# Fitting a minibinder to a bacterial DUF3237 protein

The surface this binder covered on its target, a bacterial DUF3237 domain-containing protein, was built from a short stretch of helix, several strands and the loops beside them. It mixed nonpolar side chains, including tryptophan, with charged and polar ones. The 79-residue minibinder met it with helix 1, helix 3 and the loop leading into helix 3.

Target sequence: MIDLEQEMTYRVKTANPLDPTAGSPRAVLQYWQVVEAELNGPRIKAQLAATGLDWMQVSEDGFWRPNVRAQFRTHDGAVVLMSYIGLVEQTARFKHAAEANEPTGWDDQYMRLSLIFNTGDRRYAWMNHSLFVAAGRLLGTGSIEYQVFRVT

Starting binder: SDRERRRRRAEALLRELVRAYRALEAHNDDDGGSSSSSSGSASAELLARARRLLRRLERVNDPSFSFSINFFRNALRRV

A model of the two together, with the target as the first chain:
């Protein structure tokens, strides 16, 4: 039916938020830059190749909804586009940790991504043909850590 | 190194900012919306200190503090 295989750790820092829709009746969106990121796993090692973008939806229902595009360069020269959406539960523990640069445990919040990848490099073609999901937590360093699983 | 020194300074600024904000929260919660003049003056001083600390932390320009900065920009605007 559906199974999961762990493929990589994704670590990311975002910065420089702009809040152009503050007070808008339509939706509140913050625009964040992805400024540092890495993928690290048995089949891929990669670093952020260019500044990425996060179209974060700030919702009053207790969940923020990232929407990210980021490009990675692998250690052996491929370029891979990562695209994802997510849900980040704004628990009291999570908000406290984010404000104070403290880590969270994996169960301190519902923090989940749905990801796809796109690359023209045959060494990484396996990434084109699966959906991926992830679970996240705060590291306490200003970075987020995600464990990324391939849906099989 | 200069980067490590700046990072430690930023961490100290963040700790002071969190402390000031927590004191402001505690002060406002105890008031329950009261109009005590003495209580209002102490809150204003805490808010001014928190805002000064936030501005200093922002000037460090280190992405490790972006979540904290975003939180306090929003939290200190509503007060």
């Amino acid at each position: 039916m559906i199974d999961l295989e762990q493929e990589m750790t994704y670590r990311v820092k975002t910065a420089n938020p702009l809040d152009p829709t503050a007070g808008s009746p339509r939706a509140v969106l913050q625009y964040w830059q992805v400024v540092e990121a890495e993928l690290n796993g048995p089949r891929i090692k990669a670093q952020l190749a260019a500044t990425g973008l996060d179209w974060m939806q700030v919702s009053e229902d207790g969940f923020w909804r990232p929407n990210v595009r980021a490009q990675f360069r692998t250690h052996d020269g491929a370029v891979v586009l990562m695209s994802y959406i997510g849900l980040v539960e704004q628990t009291a523990r999570f908000k406290h940790a984010a404000e104070a640069n403290e880590p969270t445990g994996w169960d301190d919040q519902y923090m989940r991504l749905s990801l796809i990848f796109n690359t023209g490099d045959r060494r990484y073609a396996w990434m084109n043909h699966s959906l991926f999901v992830a679970a996240g937590r705060l590291l306490g360093t200003g970075s987020i850590e995600y464990q990324v699983f391939r849906v099989t | 190194s200069d980067r490590e020194r700046r990072r430690r300074r930023a961490e100290a600024l963040l700790r002071e900012l969190v402390r000031a904000y927590r004191a402001l929260e505690a002060h406002n919660d105890d008031d329950g919306g009261s109009s005590s003049s003495s209580s209002g003056s102490a809150s204003a001083e805490l808010l001014a200190r928190a805002r000064r600390l936030l501005r200093r932390l922002e000037r460090v320009n280190d992405p490790s503090f972006s979540f904290s900065i975003n939180f306090f920009r929003n939290a200190l605007r509503r007060v």

Nothing was measured at the bench: all structures and effects on binding were computed. Each round applied mutations to the baseline, the best binder up to that point.

## Helix 1 and the start of helix 3

Round 1 introduced V18T+S66F+F67W, and the variant's affinity was estimated to be far below that of the starting design. Binder V18 had rested on target A100, S66 on A15, and F67 against W32, A98, L138 and I144. The variant could not be placed reliably on the target. Two bulkier side chains in a row may have crowded the site, while threonine made a nonpolar contact more polar, but these effects could not be separated.

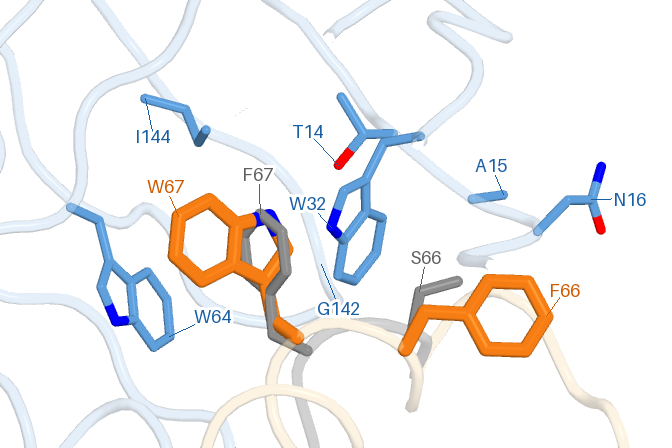
F67W and S66F near target A15, W32 and I144, with old side chains in gray, new ones in orange and target residues in blue. In every panel, a dashed line is a polar contact in that particular model; the description keeps to bonds found in a majority of the models.

With R7K+L14D+V18L installed in round 2, the design was predicted to be a far inferior binder. Binder R7 had sat near the like-charged target K13, and lysine preserved that charge. L14 had lain against target A100 and N101, with V18 also on A100. No trustworthy complex emerged. One plausible cost was the aspartate, which put a negative charge in place of nonpolar packing close to target E99.

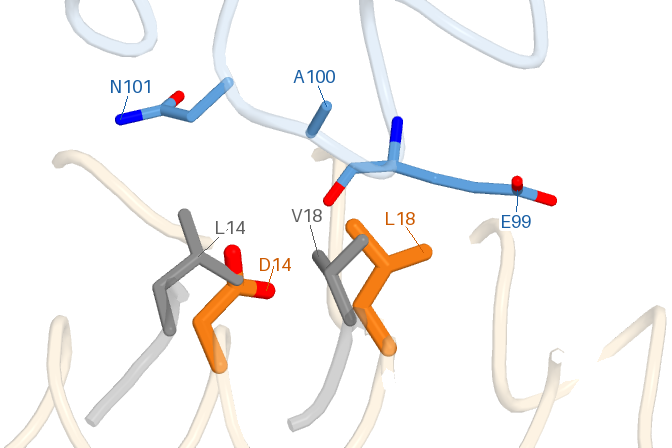
L14D and V18L beside target E99, A100 and N101.

Round 3 tested L14K alone, and the modelled complex seemed far more loosely bound. Its geometry was again uncertain, but this time a single mutation was responsible. Leucine had covered the methyl group of target A100, and a flexible, charged lysine was probably a poor substitute, since shielding a charge from water is costly.

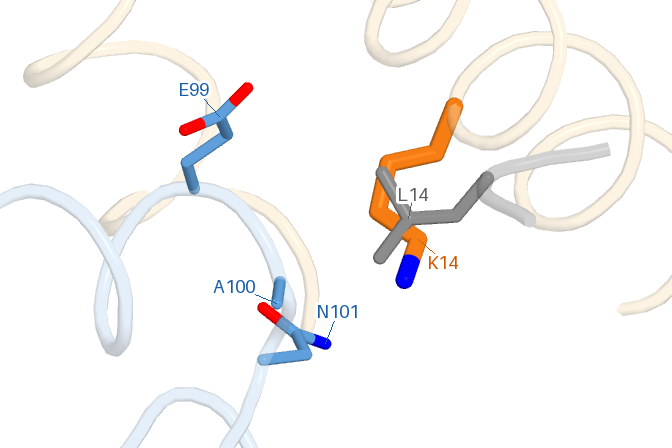
L14K beside target E99, A100 and N101.

Round 4 combined L14I+R22H+F67N, for an estimated affinity far below the baseline's. No dependable binding arrangement was found. Histidine shortened the side chain with which binder R22 had hydrogen-bonded to target H96, and isoleucine changed the shape presented to A100. Asparagine put a small polar group where F67 had met a largely hydrophobic patch. Any of these could have contributed, and the starting design remained the baseline.

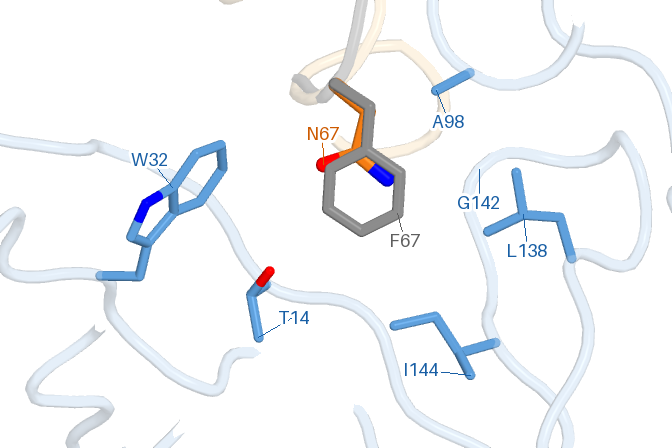
F67N near target W32, A98, L138 and I144, with the variant laid onto the earlier design's pose.

## The rim around target E99 and the binder's loop

With F72I installed in round 5, the design was predicted to be a superior binder. Isoleucine lay against target E99, as phenylalanine had. Elsewhere, binder R22 gained packing on target H96 and a hydrogen bond to its backbone, P63 reached K13, and F71 lost contact with E99. The smaller side chain may have let neighbouring parts of the binder settle more closely. F72I was carried forward.

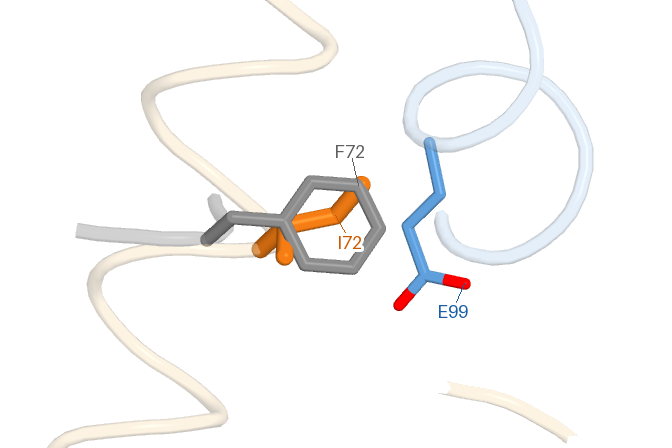
F72I beside target E99.

With S64N in round 6, the modelled complex seemed about as tightly bound as before. Like serine, asparagine hydrogen-bonded to target K13 and kept a backbone hydrogen bond to N101. It added packing on T141, while binder P63 lost its contact with V35. Either small polar residue apparently served here, and the baseline kept serine.

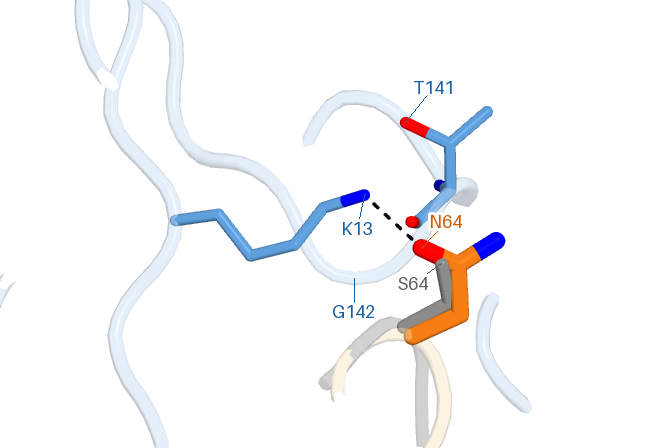
S64N near target K13, T141 and G142.

Round 7 brought L14P+R22F+F65L, and affinity was estimated to be far lower than the baseline's. The variant had no reliable placement. Binder F65 had only grazed target N101, so the other two mutations were the likelier causes. Proline lacks the backbone NH that a helix needs and could have distorted helix 1. Phenylalanine could supply neither R22's hydrogen bonds to target H96 nor its salt bridge with E99.

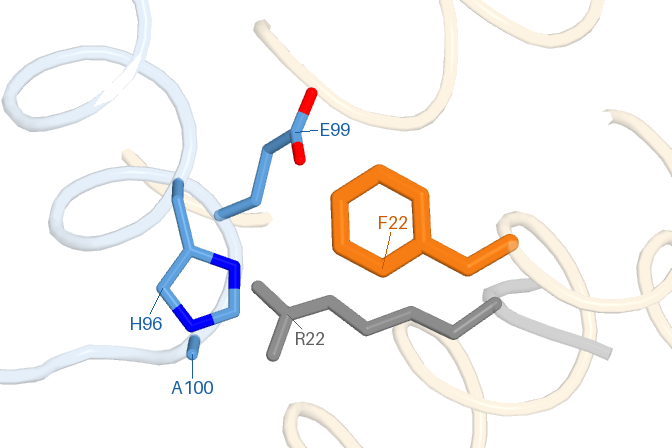
R22F near target H96, E99 and A100.

With V18H+R22Y+N61D installed in round 8, the design was predicted to be an inferior binder. Binder H18 touched target E99 as well as A100. Y22 still packed on and hydrogen-bonded to H96, but the bond to that residue's backbone and the salt bridge with E99 were gone. In the binder's loop, D61 gave up a faint contact with target N16, and P63 came off K13 and V35. Losing arginine's charge was one plausible cause among several.

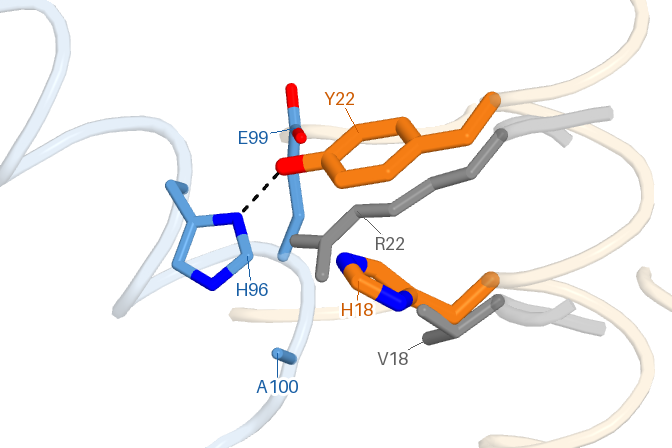
R22Y and V18H near target H96, E99 and A100.

## Helix 3 and the contacts that flank it

With P63V+F67I+F71M in round 9, the modelled complex seemed more tightly bound. Binder V63 kept proline's contacts with target A15 and V35, though not K13. I67 stayed against W32 and I144 but no longer reached L138. M71 retained W64, K95 and A98, trading Q90 and F94 for E99.

The gain thus came without a wider set of contacts. Smaller aliphatic side chains may have fitted this surface better than rigid aromatic rings, although no mutation could be credited individually. All three joined F72I in the baseline.

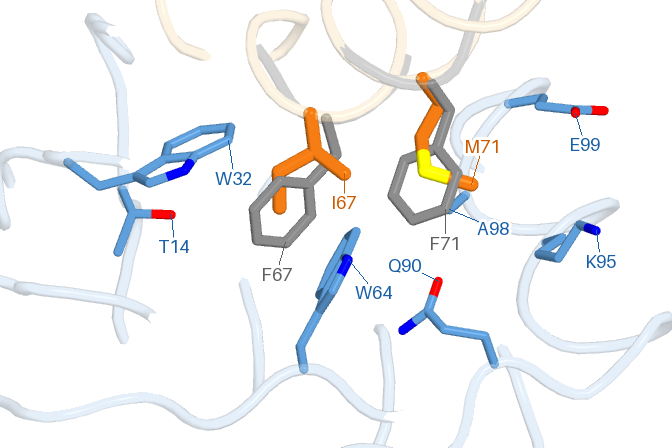
F71M and F67I near target W32, W64, K95, A98 and E99.

Round 10 tried S66A+I67L+N70Y, and the estimated affinity was close to the baseline's. Binder A66 stayed on target A15, while L67 shifted from W32 and I144 to W64 and A98. Y70 left P17, kept W32, packed on Q30 and W64, and hydrogen-bonded to Q30. Binder R3 also formed a salt bridge with target E36. Gains and losses may have cancelled, and the mutations were not kept.

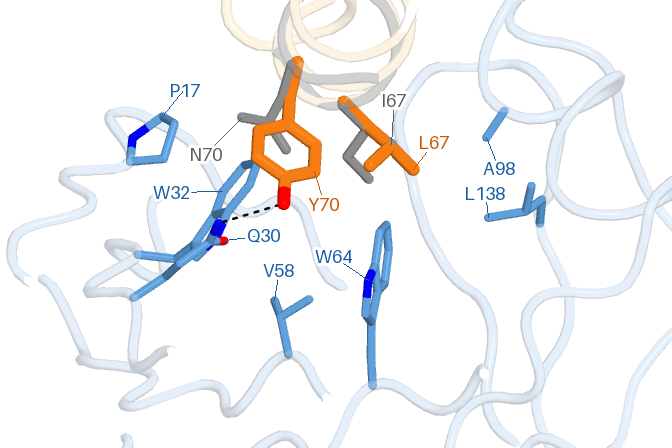
N70Y and I67L near target Q30, W32, W64 and A98.

With L14H installed in round 11, the design was predicted to be a roughly equivalent binder. Histidine maintained the contact with target A100, added N101 and hydrogen-bonded to the backbone of E99. Binder F65 also settled on N101, but S68 lost its bonds to the backbones of A98 and N101. Position 14 could therefore accept some polarity, perhaps because histidine, unlike lysine, is usually neutral and offers a flat face for packing. Leucine stayed in the baseline.

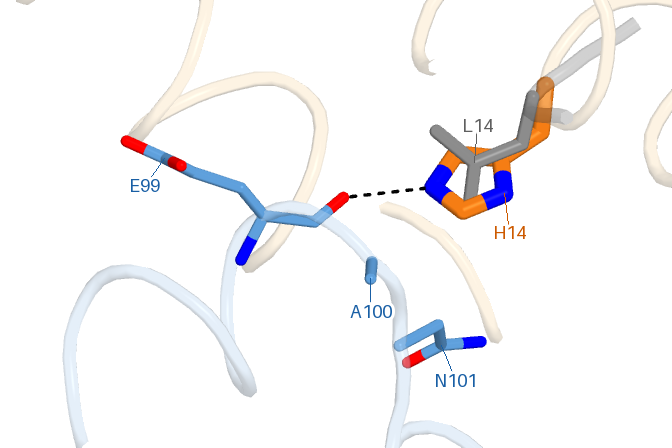
L14H beside target E99, A100 and N101.

With S66Y+N70I+N74L in round 12, the modelled complex seemed more loosely bound. Binder Y66 still met target A15, I70 still met P17 and W32, and L74 exchanged a slight touch on Q30 for packing on W64. However, binder V63 slid from A15 and V35 toward K13. New links from binder S64 to the T141 backbone and from R77 to D19 evidently did not compensate. The large tyrosine may have displaced the loop.

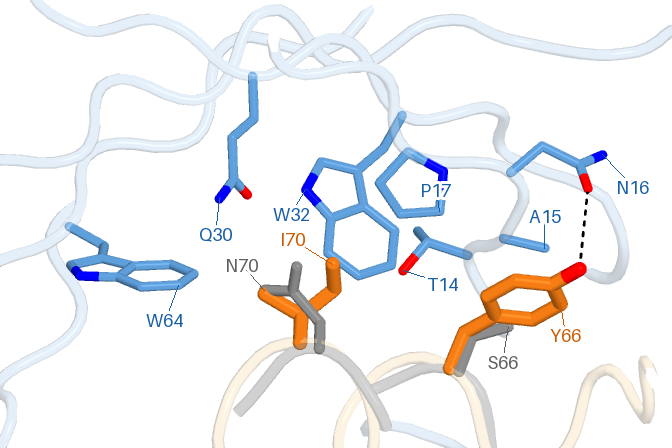
S66Y and N70I near target A15, P17 and W32.

Round 13 made S66N+N70D+I72T, with an estimated affinity far below the baseline's. The new contacts could not be established with confidence. Aspartate introduced a charge where binder N70 had lain on target P17 and W32, threonine reduced the nonpolar surface facing E99, and asparagine added bulk by A15. All three also tend to be poor helix formers, so helix 3 itself may have suffered.

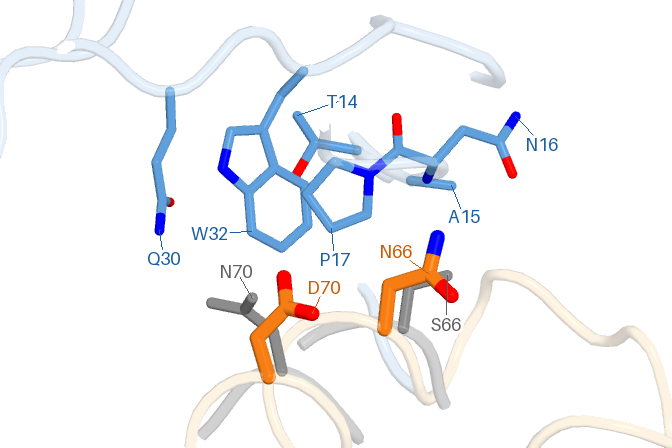
S66N and N70D near target A15, P17 and W32, with the variant laid onto the earlier design's pose.

With L14N+R22L+N70W installed in round 14, the design was predicted to be an inferior binder. Binder W70 spread across target P17, D19, Q30 and W32, and F65 gained N101. But N14 only brushed A100 and its neighbours, and L22 scarcely reached H96, forfeiting arginine's hydrogen bond and salt bridge. Binder V63 also lost V35, and S68 lost bonds to the A98 and N101 backbones. These losses probably outweighed the tryptophan's broader reach.

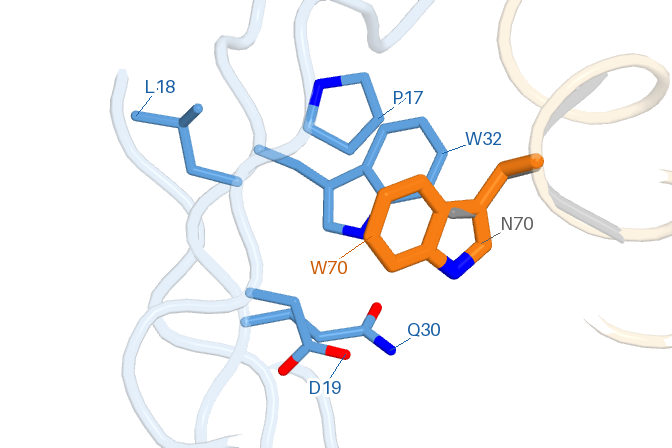
N70W near target P17, D19, Q30 and W32.

## Loops and helix edges

With S34P in round 15, the modelled complex seemed just as tightly bound. Neither serine nor proline at this binder loop position made lasting contact with the target. Stiffening a loop away from the interface apparently mattered little, and the mutation was dropped.

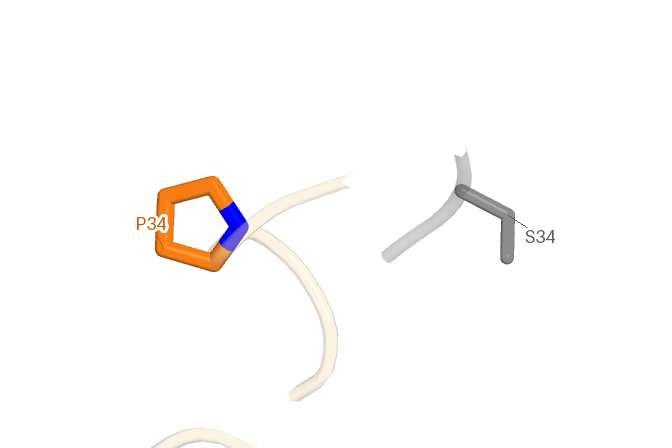
S34P, with the old binder laid onto the new pose and no target residue close enough to be drawn.

Round 16 tested Y21L, and the variant's affinity was estimated to be higher than the baseline's. Leucine packed on target E99, just as tyrosine had. The new contacts appeared on helix 3, where binder S66 hydrogen-bonded to the backbone of target N16 and N70 to Q30. As with F72I, trimming an aromatic residue beside E99 may have allowed a better seating of the whole binder. Y21L entered the baseline.

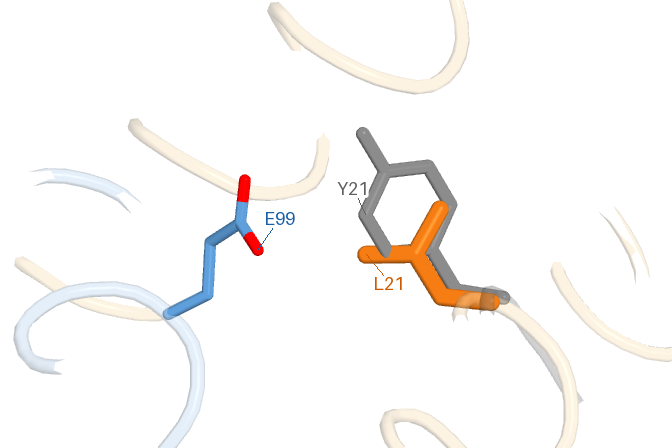
Y21L beside target E99.

With S64N+S66A+N74Q installed in round 17, the design was predicted to be an inferior binder. Binder N64 preserved the hydrogen bonds to target K13 and N101, and Q74 gained packing on W64. A66 stayed on A15 but, lacking a hydroxyl, lost the bond to the N16 backbone. That was the only evident loss, and the contacts did not establish that it caused the decline.

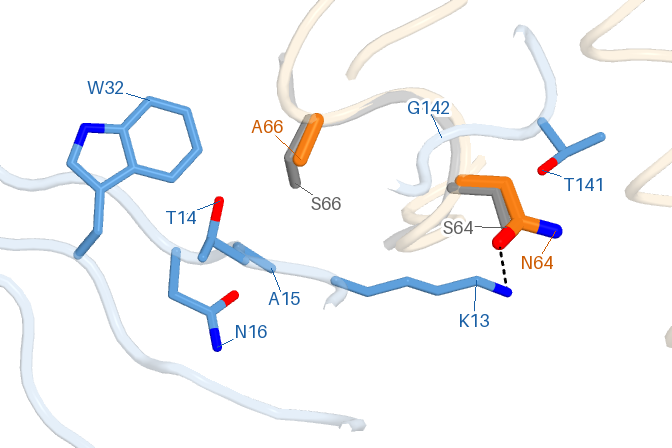
S64N and S66A near target K13, A15, N16 and T141.

With D2A+A12R+S66A in round 18, the modelled complex seemed about as tightly bound as the baseline. Binder positions 2 and 12 had no steady contact with the target before or after, while R7 came near the like-charged target K13. A66 again kept A15 and lost the N16 bond. That bond therefore looked dispensable, suggesting that the previous round's decline involved its other mutations or their combination. The baseline was unchanged.

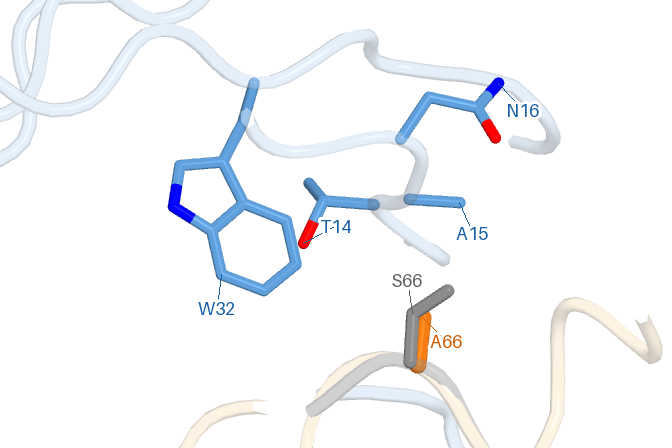
S66A near target T14, A15, N16 and W32.

## What this target wants from a binder

The best design was the one from round 16, carrying Y21L+P63V+F67I+F71M+I72 contacts inherited from F72I. It had a confidently modelled interface and was predicted to bind far better than the starting design.

Final binder: SDRERRRRRAEALLRELVRALRALEAHNDDDGGSSSSSSGSASAELLARARRLLRRLERVNDVSFSISINMIRNALRRV

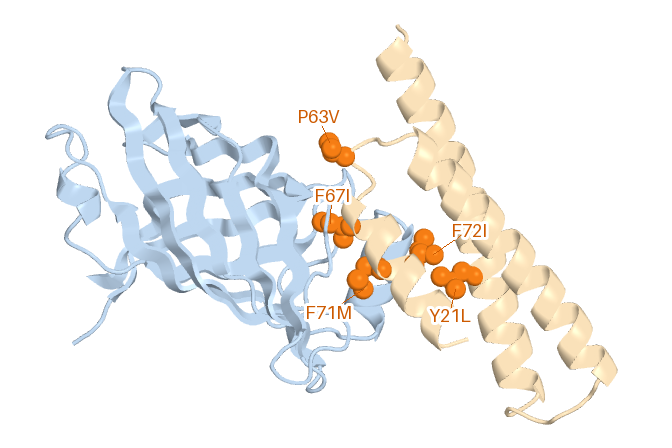
The final complex, with the target in pale blue, the binder in pale orange and side chains that differ from the start as orange spheres.

The predictions favored medium-sized aliphatic side chains at the main packing positions. Binder L21 and I72 lay against target E99, and each outperformed an aromatic residue when tested alone. V63 on target A15 and V35, I67 on W32 and I144, and M71 on W64, K95, A98 and E99 were favored as a group. L14 and V18 covered target A100, with histidine an acceptable alternative at binder position 14.

Around that packing, the predictions favored keeping the polar contacts. Binder R22 engaged target H96 and E99, and every variant replacing it fared worse, though always with other mutations present. Binder S64 bonded to target K13 and N101 and could also be asparagine. S68, never mutated, bonded to the backbones of target A98, E99 and N101. Binder position 66 suited a small serine or alanine against target A15. N70 lay on target P17 and W32 and bonded to Q30, and no variant with a larger residue there came out ahead.

The clearest thing to avoid was lysine at binder position 14. Evidence from combined mutations also argued against aspartate or proline there, bulky residues at 66, tryptophan or asparagine at 67, and aspartate at 70.